# A nanobody on the methionine-rich face of a Sphingomonas copper-binding protein

The nanobody covered a stretch of β-strand and neighbouring loops on a copper-binding protein from Sphingomonas, a surface where methionines and a tryptophan lay beside threonines and other polar residues. All structures and binding outcomes here were computed rather than measured.

Target sequence: MTTKSIIIAGTALLLAPGSTTAWAQSAKPAAAAKVGTGAGTITALDTRAGTVTIKHGAIPAIGWPAMTMTFRASPPTLLKNLRTGQRVGFTAKAQGMNAEVTAIRPQ

Starting nanobody: QVQLVESGGGLVQAGGSLRLSCTASGRTSDLMVVAWFRQAPGKERDRVSAIFLESGFAWYHDSVKGRFTISRDNAKNTVYLQMNSLKPEDTAVYYCAAYKPGTYIGFDTADYWGQGTQVTVSS

Predicted complex (target, then binder):
Amino acid sequence: MTTKSIIIAGTALLLAPGSTTAWAQSAKPAAAAKVGTGAGTITALDTRAGTVTIKHGAIPAIGWPAMTMTFRASPPTLLKNLRTGQRVGFTAKAQGMNAEVTAIRPQ
Amino acid sequence: QVQLVESGGGLVQAGGSLRLSCTASGRTSDLMVVAWFRQAPGKERDRVSAIFLESGFAWYHDSVKGRFTISRDNAKNTVYLQMNSLKPEDTAVYYCAAYKPGTYIGFDTADYWGQGTQVTVSS
């Protein structure tokens, strides 16, 4: 599940015994994204959806083994001039299974 | 075309266990990831766990880590969710979903969905 920070007015929570609150509240907490560097081969591109599929080596900073994963590009223009079969280096940002590339370049 | 069928839901007391199964039929060689989602009444659907079928790599939502285990038997085209130490908060309809290679693994982007199976945890 992707959790977005939303500042939801305005319920402060009054907690028993004697805890505050009324109404605040409530921004949903965002899960922290993990960021890591990966390398691999592009096996598919979908420029309409702004996605790239990469068979990549391990990305220890986000806890992923070698595998094939489909990333959204953020921004989608990162995918301009890429093609299937290219070896690439990339920066991944993952929130759970929701994966983005924020930088990607041929190697 | 792939069909997914869940089974194993039911009523269980808090602290108890259930095992859900998701069996795939049809062109199952096209599947890359199987995930379990759940939806309680009035709540957003939430992804609980997922497994990459080739590697066996598994992901868990923090709310279920240490209590739920996802596994697969590729020969039977079946994915299991072992749910231990169940709490009333785990009460939901549980759905199996599957993603083909190249599909972004988002909440509404799965290529195939099962019909759902009810899990009810009484206090």
């Amino acid at each position: 599940m992707t959790t977005k920070s939303i500042i939801i007015a305005g319920t402060a929570l009054l907690l028993a015994p004697g805890s505050t609150t009324a109404w605040a509240q409530s921004a949903k907490p965002a899960a922290a994204a993990k960021v890591g560097t990966g390398a691999g081969t592009i096996t598919a591109l979908d420029t309409r959806a702004g996605t790239v599929t990469i068979k990549h080596g391990a990305i220890p900073a986000i806890g992923w083994p070698a595998m094939t994963m489909t990333f959204r590009a953020s921004p989608p223009t990162l995918l301009k001039n890429l093609r299937t079969g290219q070896r690439v280096g990339f920066t991944a940002k993952a929130q759970g299974m929701n994966a983005e590339v924020t930088a990607i370049r041929p190697q | 075309q792939v069909q997914l069928v869940e089974s194993g839901g039911g009523l269980v007391q808090a602290g108890g266990s259930l095992r859900l199964s998701c069996t795939a039929s049809g062109r199952t060689s096209d599947l890359m990831v199987v995930a379990w989602f759940r939806q309680a009444p009035g709540k957003e659907r939430d992804r609980v766990s997922a497994i990459f079928l080739e590697s066996g790599f598994a992901w868990y939502h923090d709310s279920v880590k240490g209590r739920f285990t996802i596994s697969r038997d590729n020969a039977k085209n079946t994915v299991y969710l072992q749910m231990n130490s169940l709490k009333p908060e785990d009460t939901a309809v549980y759905y199996c979903a599957a993603y083909k290679p190249g599909t972004y693994i988002g909440f509404d982007t799965a290529d195939y969905w099962g019909q759902g199976t009810q899990v009810t945890v009484s206090s």

Residues were numbered sequentially along each chain, without an antibody numbering scheme. Every edit was to the binder, and each round built on, and was compared with, the best design so far.

At the start, the binder's CDR2 residues F52, F57 and W59, with I105 of CDR3, covered the target's methionines and adjoining loops. Binder G102 and Y104 lay by target T70. From the framework, R47 hydrogen-bonded to target N98 and E44 formed a salt bridge with target K28.

## The CDR2 aromatics and CDR3

In round 1, predicted engagement of the target by the F57D variant waned sharply. F57 had rested against target W64, P65 and M67, and with aspartate no reliable pose emerged. A small, charged side chain was probably a poor partner for that nonpolar patch.

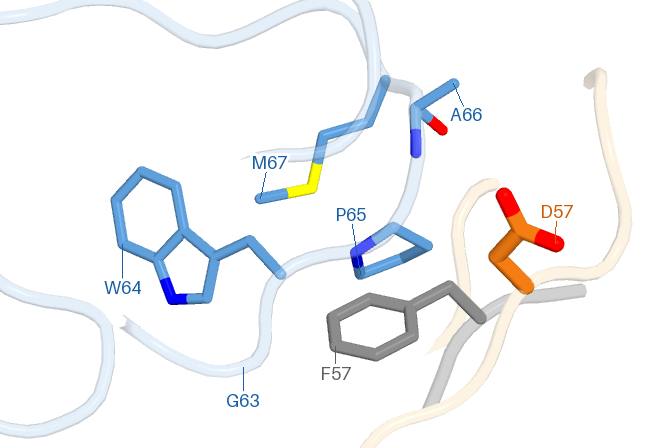
F57D is shown by target W64, P65 and M67, with the old side chain gray, the new one orange and target residues blue. Only one of the repeated predictions is pictured each time, with dashes for its possible hydrogen bonds; only those that persist from model to model count as bonds in the text.

Carrying F57L, Y104P, I105S and F107L, the round 2 binder was greatly impaired in predicted binding and could not be placed with confidence. Besides the F57 patch, the edits disturbed Y104 on target T70, R72 and N98, I105 on target M69 and M97, and F107 on target T2. Much nonpolar surface went at once, and no single edit could be blamed.

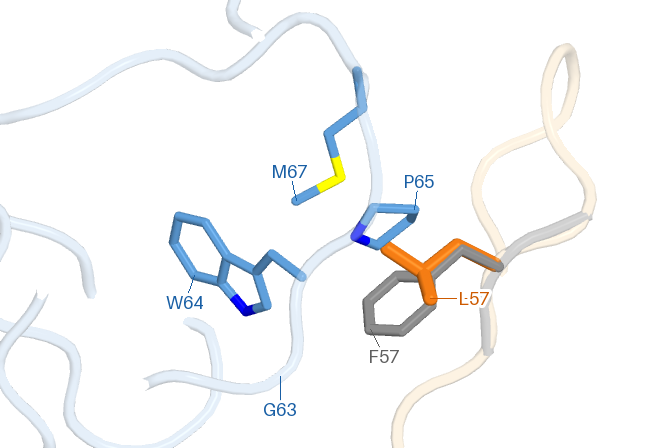
F57L is laid onto the earlier pose near target W64, P65 and M67.

In the T103N variant of round 3, predicted recognition of the target was far poorer. Both threonine and asparagine only grazed target T70, and binder Y104 even gained a contact with target A99. The contacts did not explain the loss.

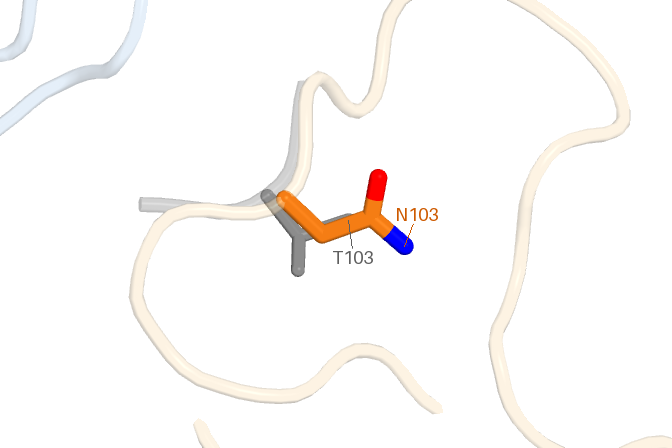
T103N is shown with no target residue near enough to draw.

Round 4 combined F52R, Y104I, F107M and T109Y, and modelled engagement fell steeply, leaving no dependable pose. F52 had sat against target M67, M69 and M97, while T109 had just brushed target R72. A charge among methionines and the loss of the Y104 ring were both plausible causes, but neither was isolated.

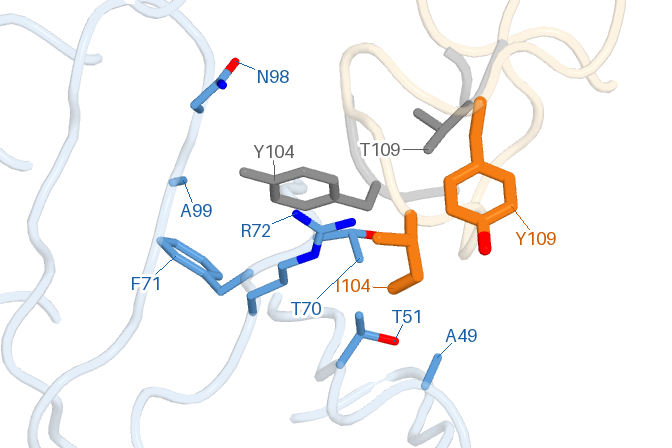
Y104I and T109Y are laid onto the earlier pose near target T70, R72 and N98.

## Position 107 and the methionine patch

With F107R in round 5, the binder was essentially unchanged in predicted binding. Phenylalanine had touched target T2, near the chain's start, whereas arginine found no lasting partner. That contact apparently contributed little.

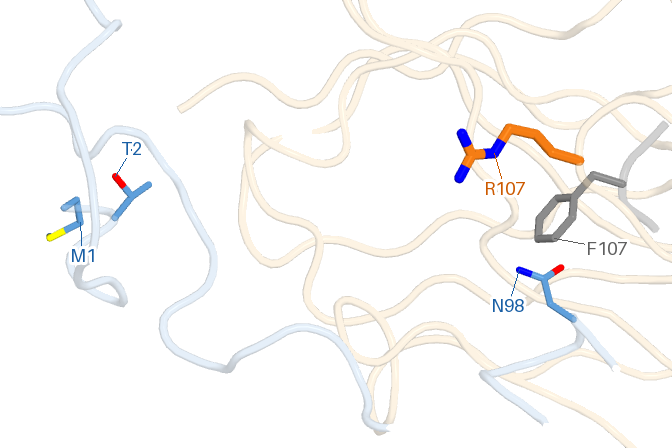
F107R is shown with target M1, T2 and N98.

In round 6, predicted recognition by the F107Y variant was intact. Tyrosine settled on target N98 instead of T2 and the pose shifted, without evident benefit. The starting design remained the best so far.

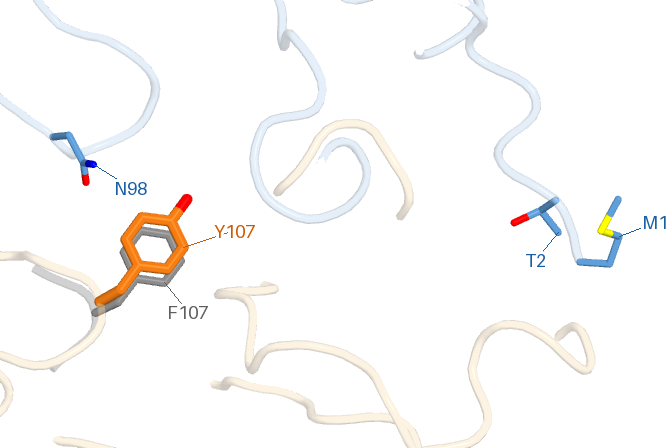
F107Y appears alongside target M1, T2 and N98.

Computed engagement by the F52M variant of round 7 dropped heavily. Methionine kept the contacts with target M67 and M97 but lost M69, and the binder moved, with its F57 reaching target M97. Flat rings pack well against methionine, and a flexible chain may have held this pose less well despite being nonpolar.

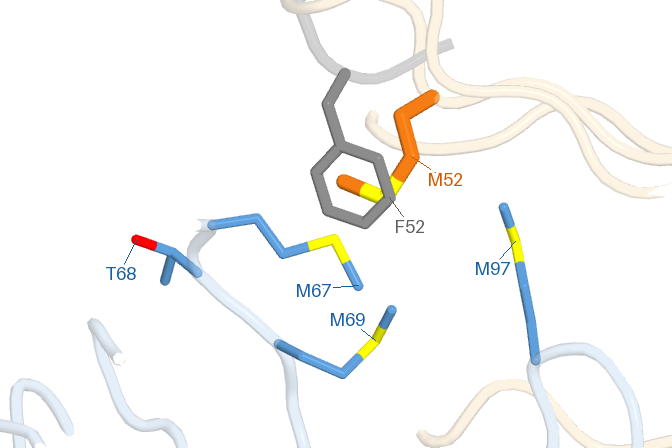
F52M is shown among target M67, M69 and M97.

Carrying F107Q, the round 8 binder was predicted to bind about as well as before. Glutamine had no stable contact in place of the one with target T2, and binder R47 lost its hydrogen bond to target N98. Neither interaction seemed essential.

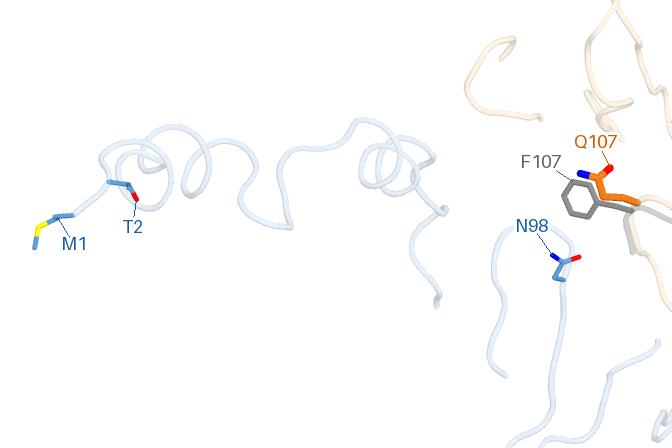
F107Q is drawn with target M1, T2 and N98.

## CDR3 along the target's strands

In the Y104H variant of round 9, modelled recognition held about level. Histidine retained tyrosine's packing on target T70, R72 and N98, added F71, and hydrogen-bonded to the backbone of target A99, while the bond from binder R47 to target N98 lapsed. A smaller polar ring seemed to suit this site equally well, but the edit was not kept.

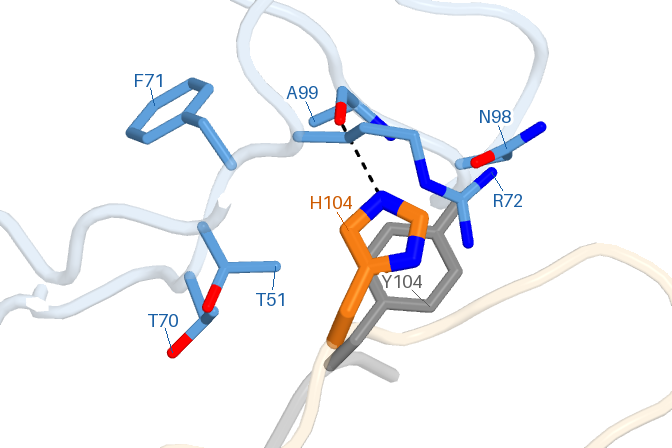
Y104H is shown beside target T70, F71, R72, N98 and A99.

Round 10 brought G102P, I105N, F107W and T109K, and predicted engagement weakened severely, with no credible pose. Proline could have strained the G102 backbone, which had hydrogen-bonded to target T70, and asparagine put a polar group where I105 had met target M69 and M97. Their effects could not be separated from those of the other edits.

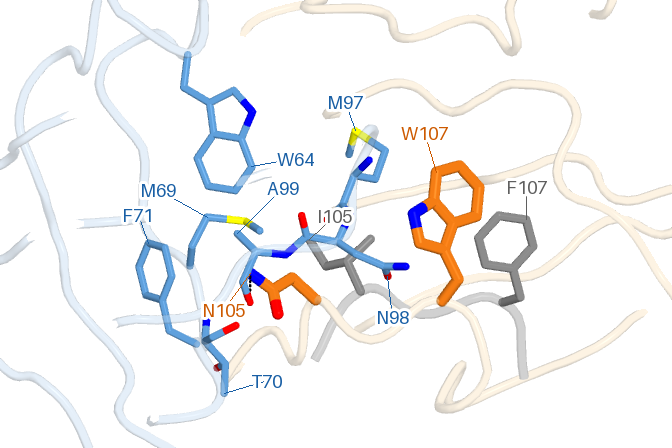
I105N and F107W are shown near target M69, M97 and N98.

With G102N in round 11, the binder was improved in predicted binding. In place of glycine's backbone bond to target T70, asparagine packed against target A44 and hydrogen-bonded to target T53. Binder Y104 also reached target A99. A short amide probably suited these small strand residues, which glycine had no side chain to reach. This became the best design so far.

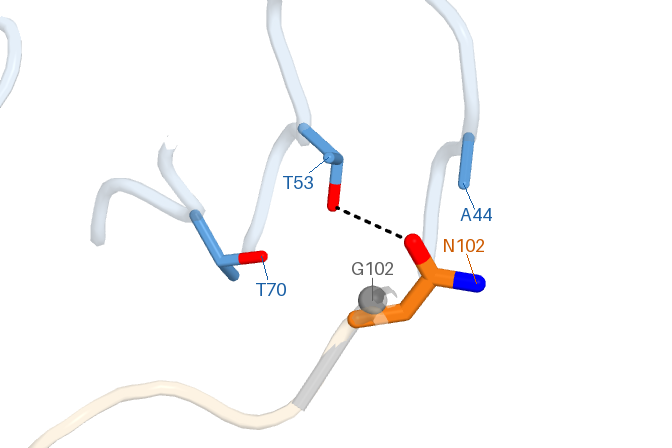
G102N is shown with target A44, T53 and T70.

## Around target M69 and M97

In the A50G variant of round 12, predicted recognition was much poorer. The CDR2 alanine had packed against target M97, but glycine scarcely reached it and the pose shifted. The methyl group may have filled a small space against the methionine or steadied the binder's own strand.

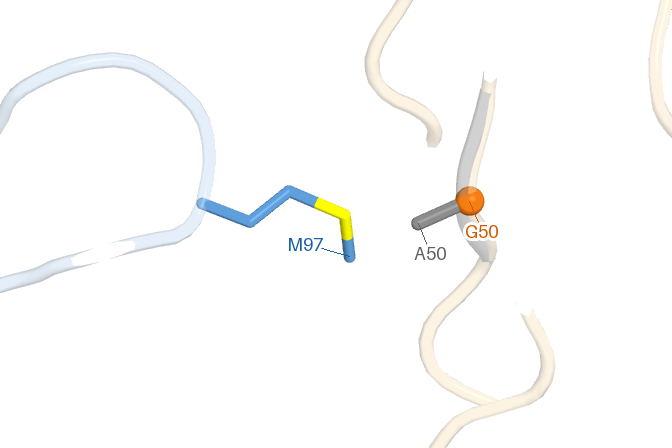
A50G is shown by target M97, with the old binder laid onto the new pose.

Modelled engagement by the F52N variant of round 13 persisted about unchanged. Asparagine kept target M67, gave up M69 and M97, and hydrogen-bonded to the backbone of target T68. Binder M32 and V33 picked up target M69 and M97 respectively, and binder E54 formed a salt bridge with target K55. Meanwhile, binder W59 left target M97, N102 lost its bond to target T53, and Y104 left target A99. The new contacts may have offset the missing ring in a way that those of F52M had not. F52 was retained.

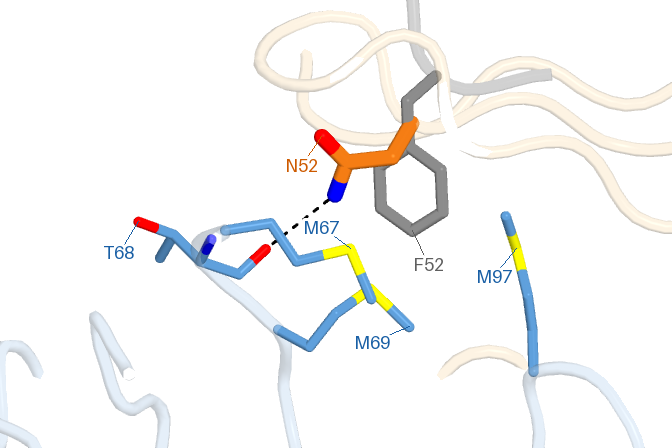
F52N is shown with target M67, T68, M69 and M97.

Carrying I105L, the round 14 binder was predicted to bind better. Leucine lay against target M69 and M97, just as isoleucine had, so the contacts alone gave no reason. Branching farther from the backbone may have let it fit the methionines more closely. I105L joined G102N in the best design so far.

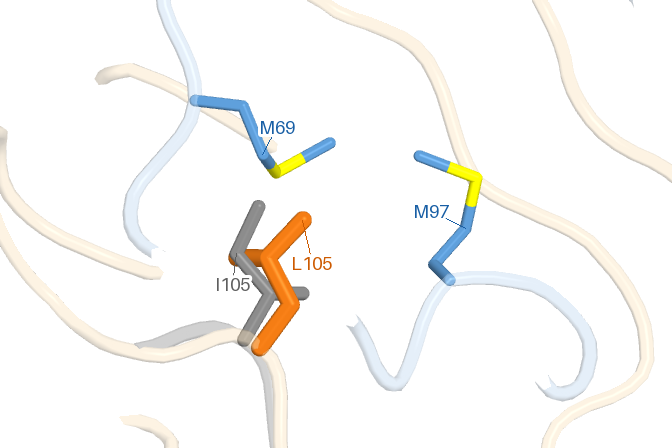
I105L is shown against target M69 and M97.

## The rim and core of the interface

Round 15 introduced M32A, A58T, P101K and F107D, and computed recognition was better. Positions 32, 58 and 101 had no sustained target contact before or after. F107 had by then been resting on target N98, which aspartate only skimmed. Elsewhere, binder F57 gained target M97 and N102 regained packing on target A44. The benefit may have been indirect and could not be assigned to one edit. All were carried forward.

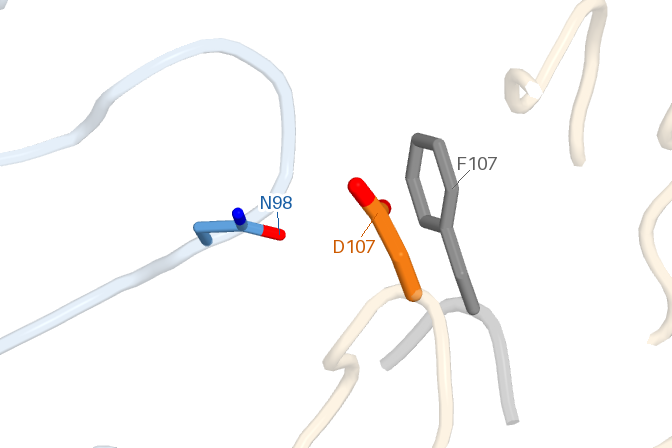
F107D is shown next to target N98.

In round 16, predicted engagement by the G106H variant waned. Like glycine, histidine made only glancing contact with target N98. Binder D46 gained a salt bridge with target K28 and Y104 gained packing on target T70 and F71, while R47 lost its bond to target N98. That bond had been lost earlier without cost, so the loop may instead have needed glycine's flexibility. The edit was dropped.

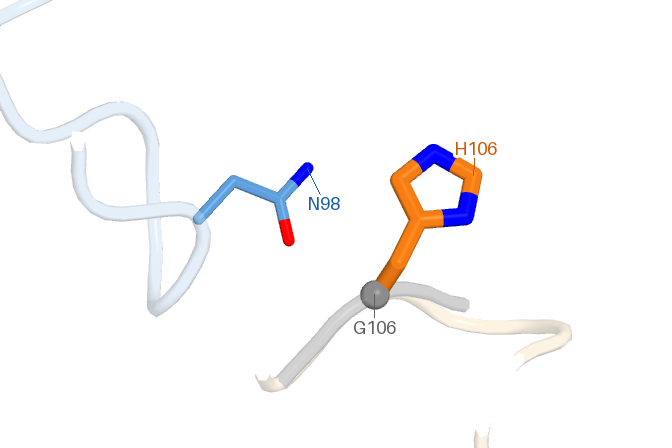
G106H is shown next to target N98.

With F52L, F57I, N102R and L105I in round 17, the binder was heavily impaired in predicted binding and had no trustworthy pose. The edits removed both phenylalanine rings from the methionine patch, put a long cation where asparagine had met target A44 and T53, and reversed I105L. Any of these could have contributed.

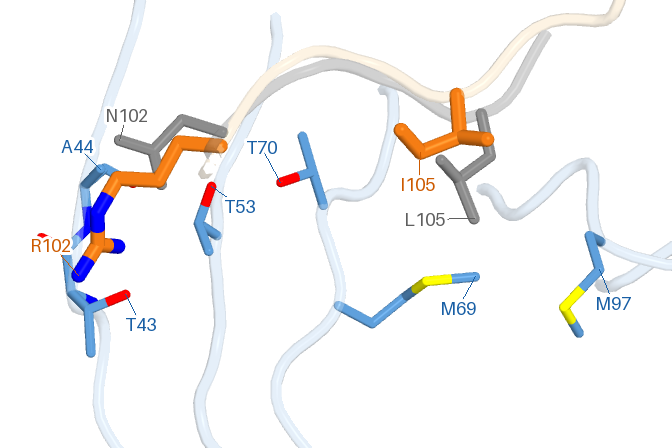
L105I and N102R are laid onto the earlier pose near target A44, T53, M69 and M97.

## What the target wanted from a binder

The best design overall came from round 15 and carried M32A, A58T, P101K, G102N, I105L and F107D. It was predicted to bind far better than the starting nanobody, with a confidently modelled interface.

Final nanobody: QVQLVESGGGLVQAGGSLRLSCTASGRTSDLAVVAWFRQAPGKERDRVSAIFLESGFTWYHDSVKGRFTISRDNAKNTVYLQMNSLKPEDTAVYYCAAYKKNTYLGDDTADYWGQGTQVTVSS

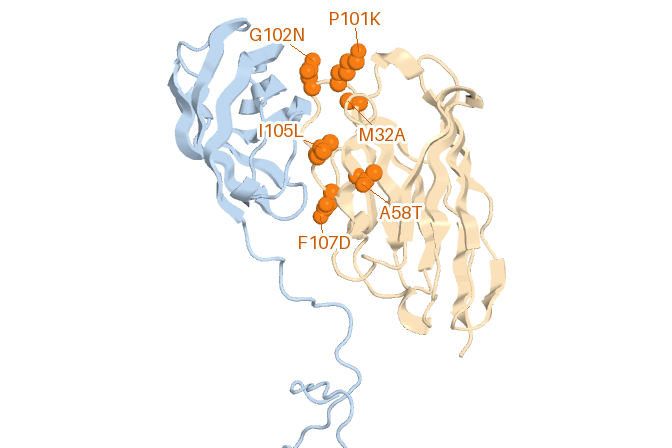
The final complex is shown with the target pale blue, the binder pale orange and side chains that differ from the start as orange spheres.

The predictions favored nonpolar cover for target M67, M69 and M97 and the W64–P65 loop. In the binder, this meant phenylalanine at 52 and 57, leucine over isoleucine at 105, and alanine over glycine at 50. Asparagine was a workable alternative at 52, and W59, never varied, covered target G96 and M97.

On the polar side, they favored asparagine at binder position 102, facing target A44 and T53, and a polar ring at 104, tyrosine or histidine, by target R72 and N98. Position 107 accepted aromatic, polar and charged residues, and the bond from binder R47 to target N98 appeared dispensable.

The predictions argued against aspartate at 57, methionine at 52 and replacing several core contacts at once. They also favored keeping binder T103 over asparagine and G106 over histidine, although those positions hardly touched the target.